# Mutating a minibinder against a HicB family protein

The target is a bacterial HicB family protein.

Target sequence: MMRYRGYEARVEPDPRAGILHGEVVGIRDVITFQAESADQIEQAFHDSVDYYLGFCRRRGEHPETPGQ

Starting binder sequence: MKELYEELREELSEIVKESKDKEELVRRMVKWYIRKAKEYNIDPVDMAFVIAEVFSKYGIRYFFVDPEGKPVDDEELELLLQ

All structures and binding effects described here were predicted by computer, not measured in a laboratory.

## 1. Y62→F

Y62→F, in the binder's strand, was predicted to bind worse than the starting design. Tyrosine had packed against target V30 and T32 and hydrogen-bonded to T32. Phenylalanine, lacking the hydroxyl, kept only V30, suggesting that this polar group helped seat the ring.

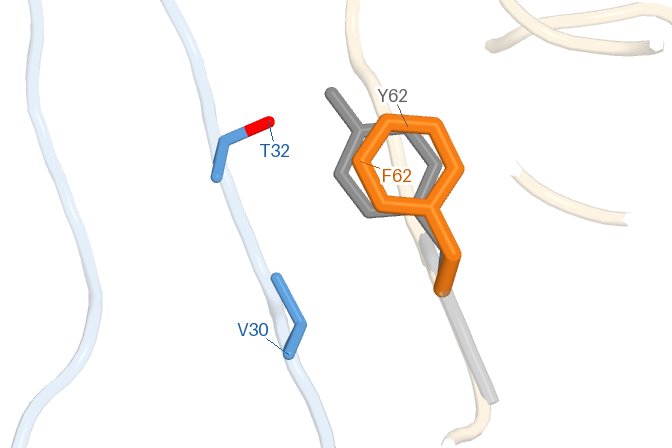
Y62→F beside target V30 and T32, with the old side chain gray, the new one orange and target residues blue. The close-ups each come from a single predicted structure, whose polar contacts are dashed; the description keeps to bonds found in a majority of the models.

## 2. Y33→H and F63→M

Pairing Y33→H in binder helix 2 with F63→M in the strand left computed binding about level, and neither was kept. Histidine lost tyrosine's hydrogen bond to target Q34. Methionine gave up packing on target D29 but preserved the backbone hydrogen bonds to V30 and T32 and still reached I31, Y51, Y52 and F55. A long, flexible side chain could apparently cover this hydrophobic patch.

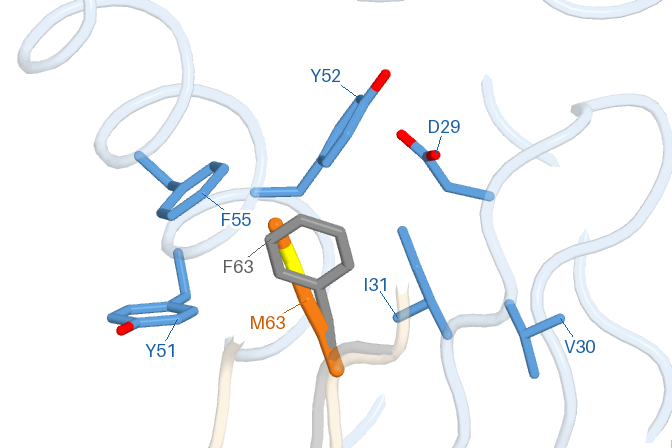
F63→M among target I31, Y51, Y52 and F55.

## 3. F63→V

With F63→V, computed binding fell sharply. The backbone hydrogen bonds survived, as did packing on target I31 and Y51, but valine no longer reached D29, Y52 or F55. Hydrophobicity alone seemed insufficient without the length to span the patch.

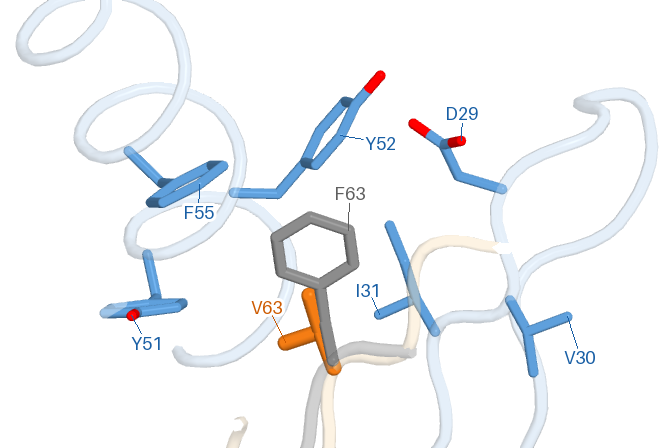
F63→V with target D29, I31, Y51, Y52 and F55.

## 4. K22→A

K22→A, in binder helix 2, was predicted to be damaging. Lysine had formed a salt bridge with target E23, hydrogen-bonded to the backbone of I27 and D29, and packed on V30. Alanine merely grazed I27 and R28, probably leaving the loop's backbone oxygens without a partner.

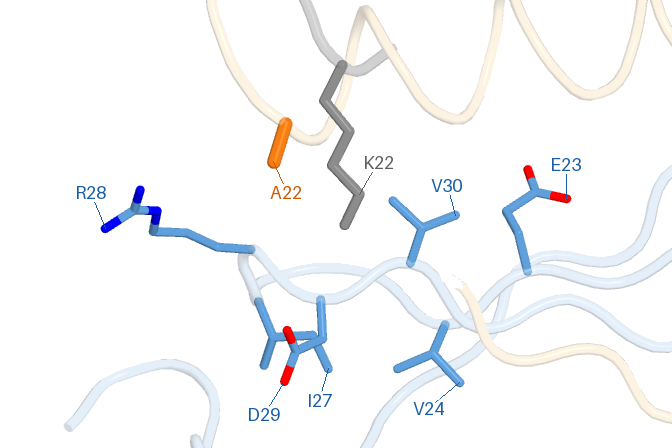
K22→A near target E23, I27, R28, D29 and V30.

## 5. R61→V

The strand mutation R61→V was predicted to bind far worse. Arginine had made salt bridges with target D29 and E61 and a backbone hydrogen bond with V30. Its charge plausibly anchored this end of the strand despite the nearby target R59, but the variant could not be placed reliably, so valine's contacts remained unknown.

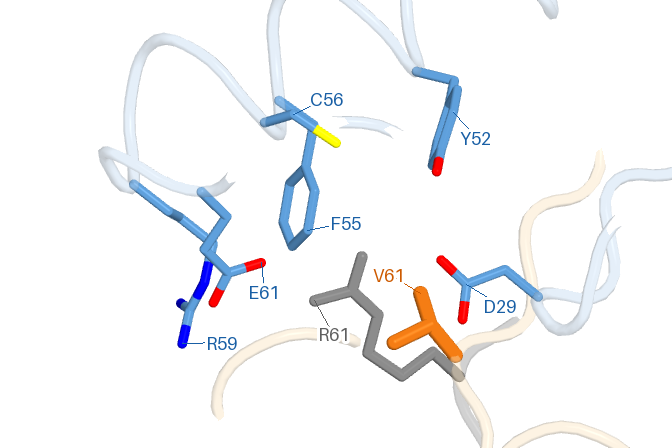
R61→V with target D29, R59 and E61.

## 6. V65→A

Computed binding went down with V65→A, further along the strand. Valine had rested on D47, S48 and Y51 of the target's helix, whereas alanine reached only S48. New backbone hydrogen bonds to target T32 and Q34 apparently did not repay the lost packing.

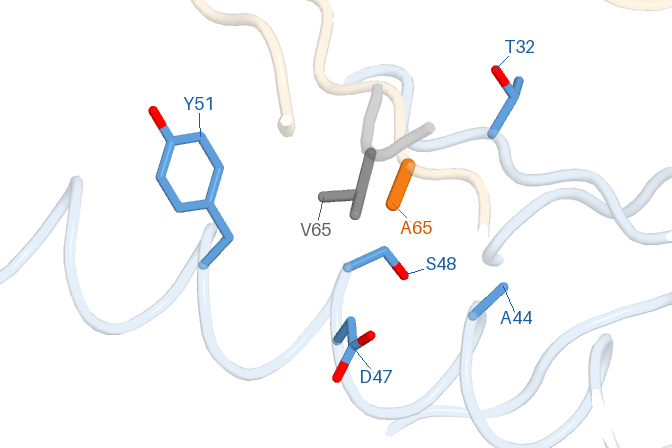
V65→A near target T32, D47, S48 and Y51.

## 7. I51→V

I51→V, in binder helix 3, was predicted to bind better and became the running best. Neither residue touched the target consistently, and binder Y33 lost its hydrogen bond to target Q34. The contacts did not explain the gain, though removing a methyl group may have adjusted the binder's own packing.

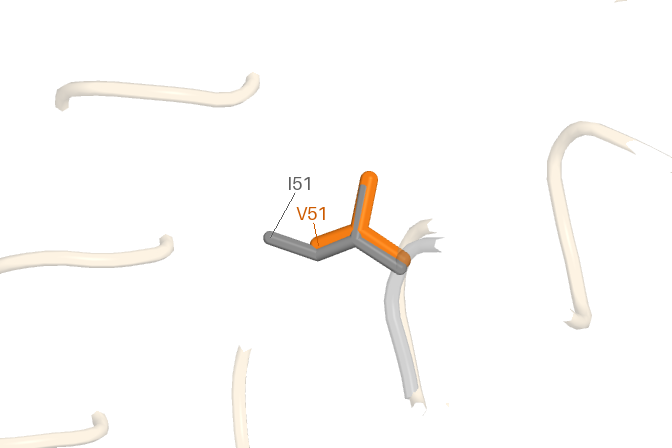
I51→V, with no target residue near enough to draw.

## 8. K22→F and K38→W

Together, the helix 2 mutations K22→F and K38→W were predicted to be very damaging. Phenylalanine lay along target I27 through V30 but lost lysine's hydrogen bonds to that loop. Tryptophan likewise traded a hydrogen bond to the backbone of target R16 for packing on R16 and A17. These loops may prefer polar partners, although neither mutation could be blamed individually.

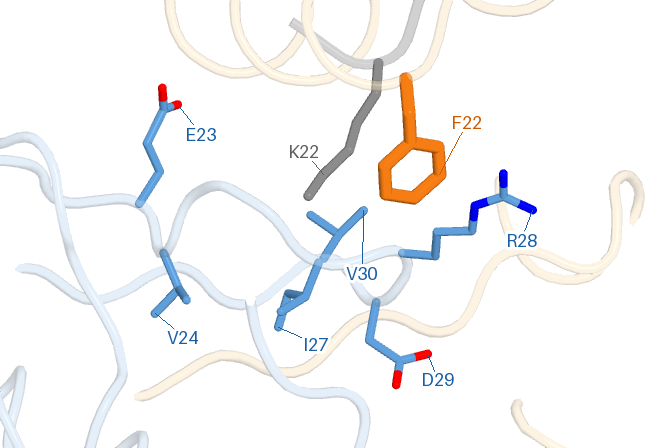
K22→F beside target I27, R28, D29 and V30.

## 9. V65→I

On this running best, V65→I drove computed binding far down. Isoleucine retained target S48 and Y51 but lost D47, and binder F64 slipped off target F33. The extra bulk may have fitted poorly with the strand as it then lay, but these small changes hardly explained so large a drop.

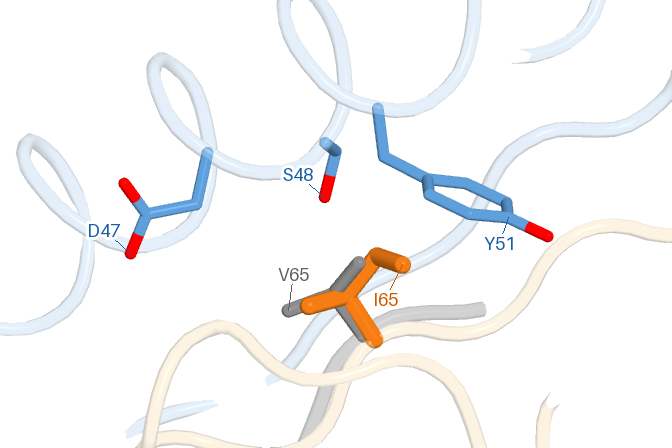
V65→I against target D47, S48 and Y51.

## 10. P67→A

P67→A, in the loop after the binder's strand, was predicted to be advantageous and joined the running best. Proline had packed on target Q34 and A35. Alanine kept A35 and formed a backbone hydrogen bond with Q34, while binder V65 gained backbone bonds to T32 and Q34 and lost its packing on target Y51. Proline has a constrained backbone and no amide hydrogen, so removing it probably let the strands pair further.

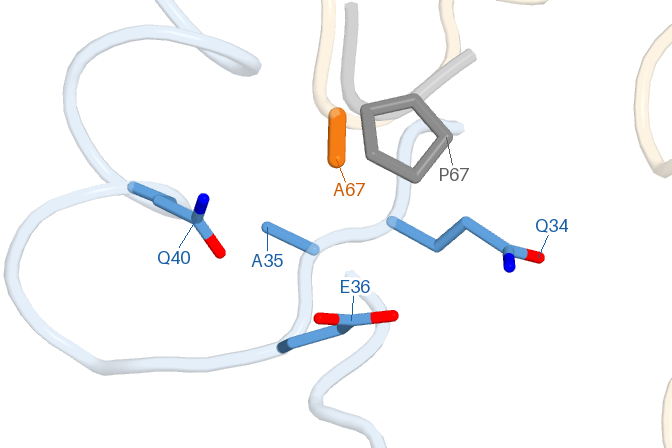
P67→A beside target Q34, A35 and E36.

## 11. Y33→Q and V65→I

Computed binding went up when Y33→Q was combined with V65→I, and both were carried forward. Tyrosine had only brushed target Q34, and glutamine brushed T32 and Q34. Isoleucine matched valine's backbone bonds and its packing on target D47 and S48. Binder D74 regained packing on target Y51, while binder A67 lost its backbone bond.

The contacts offered no clear reason for the gain. The contrast with variant 9 suggested that isoleucine's effect depended on its surroundings, whether A67, Q33 or both.

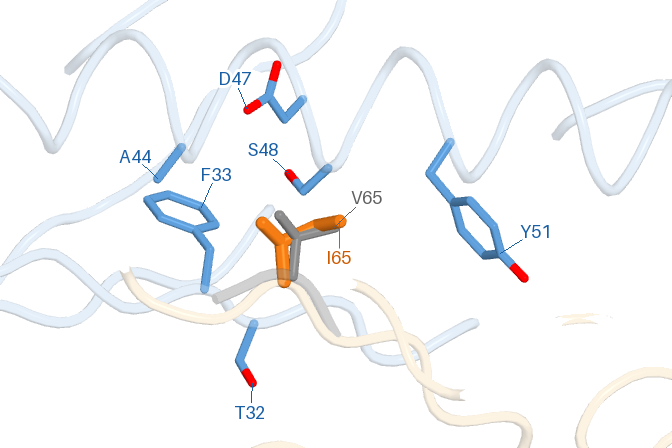
V65→I near target T32, F33, D47, S48 and Y51.

## 12. V26→R and K38→M

The variant with V26→R and K38→M, both in helix 2, was predicted to bind much worse than the running best. Arginine kept valine's packing on target E23 and V30, adding a salt bridge to E23 and a hydrogen bond to the I27 backbone. Methionine touched target R16 as well as lysine's partner, A17. However, binder K22 lost its bonds to target I27 and D29. Arginine may have displaced it, though removing the charge at binder position 38 could also have mattered.

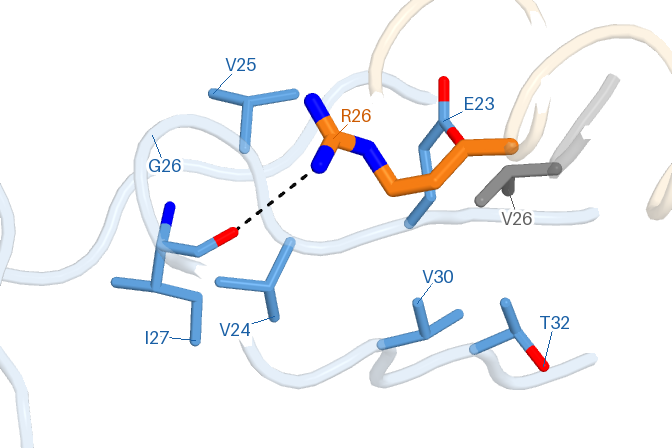
V26→R near target E23, I27 and V30.

## 13. E78→L

E78→L, in binder helix 4, lowered computed binding. Glutamate had packed on target F55 and formed a salt bridge with R58, whereas leucine found no lasting partner. Binder D74 also let go of target Y51, with binder D73 taking its place. An uncharged side chain was probably a poorer neighbor for target R58 and R59.

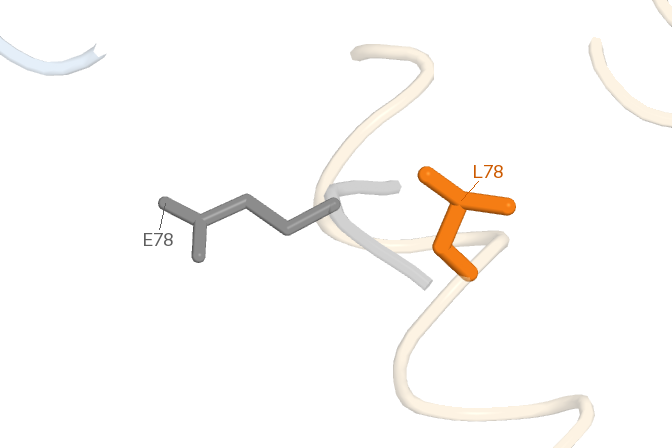
E78→L, with the old binder overlaid on the new pose and no target residue near enough to draw.

## 14. M29→L and A67→I

Combining M29→L in helix 2 with A67→I in the loop was predicted to be highly damaging. Methionine's faint contact with target V30 and T32 disappeared. Isoleucine reached target Q34 and E36 in addition to A35, but binder Y62 lost its hold on T32. The branched side chain may have disturbed the strand, though its effect could not be separated from leucine's.

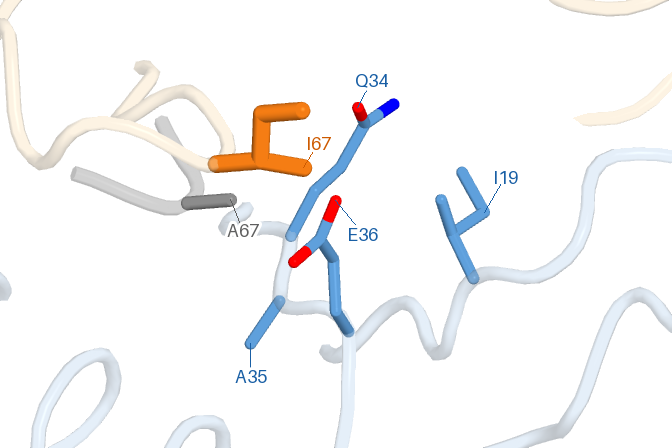
A67→I beside target Q34, A35 and E36.

## 15. L77→M

L77→M, in helix 4, was predicted to be tolerated, without a gain, and was not kept. Leucine had packed on target Y51 and F55, methionine only on F55. Binder E78 moved its salt bridge from target R58 to R59, suggesting that this helix had comparable ways to settle.

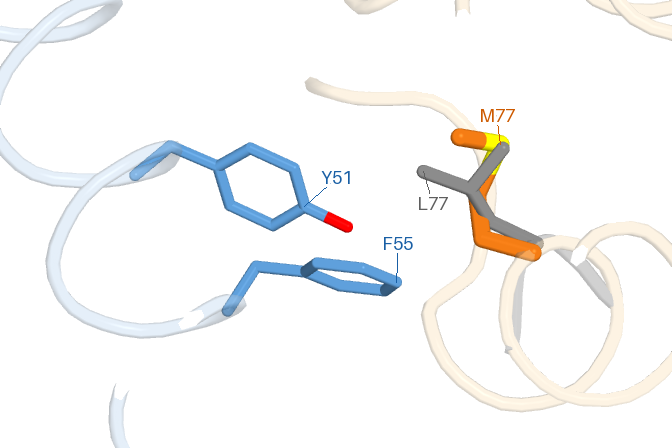
L77→M beside target Y51 and F55.

## 16. V30→E and F63→M

Computed binding dropped steeply with V30→E in binder helix 2 plus F63→M. Glutamate kept valine's packing on target H21 and T32, adding a hydrogen bond to H21 and a salt bridge with R10. Methionine again covered the aromatic patch but lost target D29. Its tolerance in variant 2 cast suspicion on glutamate, whose charge may have been costly to bury, but the backgrounds differed and neither mutation was tested alone.

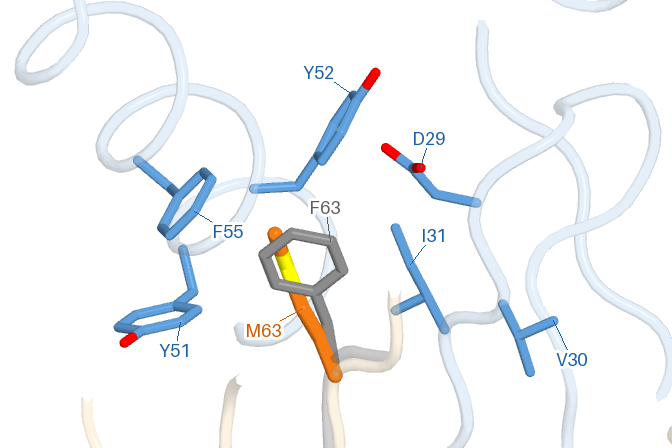
F63→M with target D29, I31, Y51, Y52 and F55.

## 17. E78→D

E78→D left computed binding essentially unchanged and was not adopted. The shorter aspartate lost the salt bridge to target R58 and only skimmed F55 and R59. Set against leucine's result, this suggested that negative charge near the arginines mattered more than any particular contact.

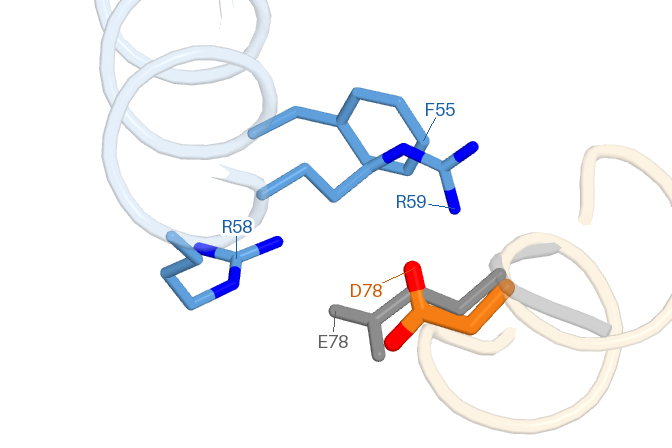
E78→D near target F55, R58 and R59.

## The best design

The best design, variant 11, carried Y33→Q, I51→V, V65→I and P67→A. It was predicted to bind far better than the start, with a confidently modelled interface.

Final sequence: MKELYEELREELSEIVKESKDKEELVRRMVKWQIRKAKEYNIDPVDMAFVVAEVFSKYGIRYFFIDAEGKPVDDEELELLLQ

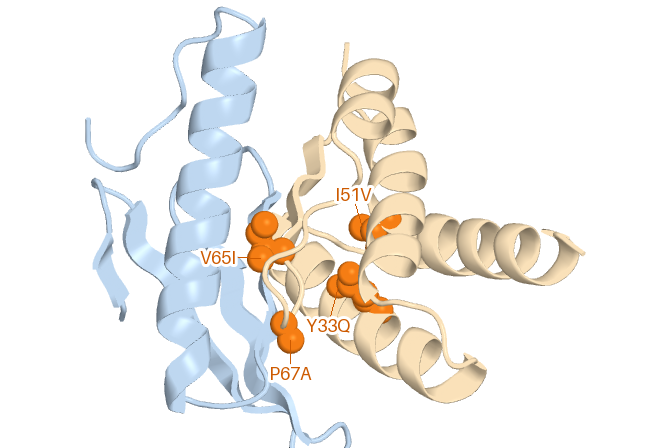
The final complex, with the target pale blue, the binder pale orange and mutated side chains as orange spheres.

## What this target wants

The predictions favored a binder strand paired with the target's backbone from V30 to Q34. Along it, they favored arginine at binder position 61 facing target D29 and E61, tyrosine at 62 bonding to T32, and a large hydrophobic residue at 63 spanning I31, Y51, Y52 and F55. Position 65 needed more than alanine against the target's helix, with isoleucine succeeding only alongside binder A67 and Q33. Alanine suited position 67 better than proline.

Beside the strand, the predictions favored lysine at binder position 22 for the target's I27–D29 loop, leucine or methionine at 77 against target F55, and an acidic residue at 78 near R58 and R59. Valine at 51 helped without steady target contact.

They argued against shrinking binder positions 22, 61 or 63 and against removing the hydroxyl at 62 or the charge at 78. More tentatively, they disfavored new charges at binder positions 26 and 30 and hydrophobic replacements at 38, all tested only in pairs, where added contacts came with much lower computed binding.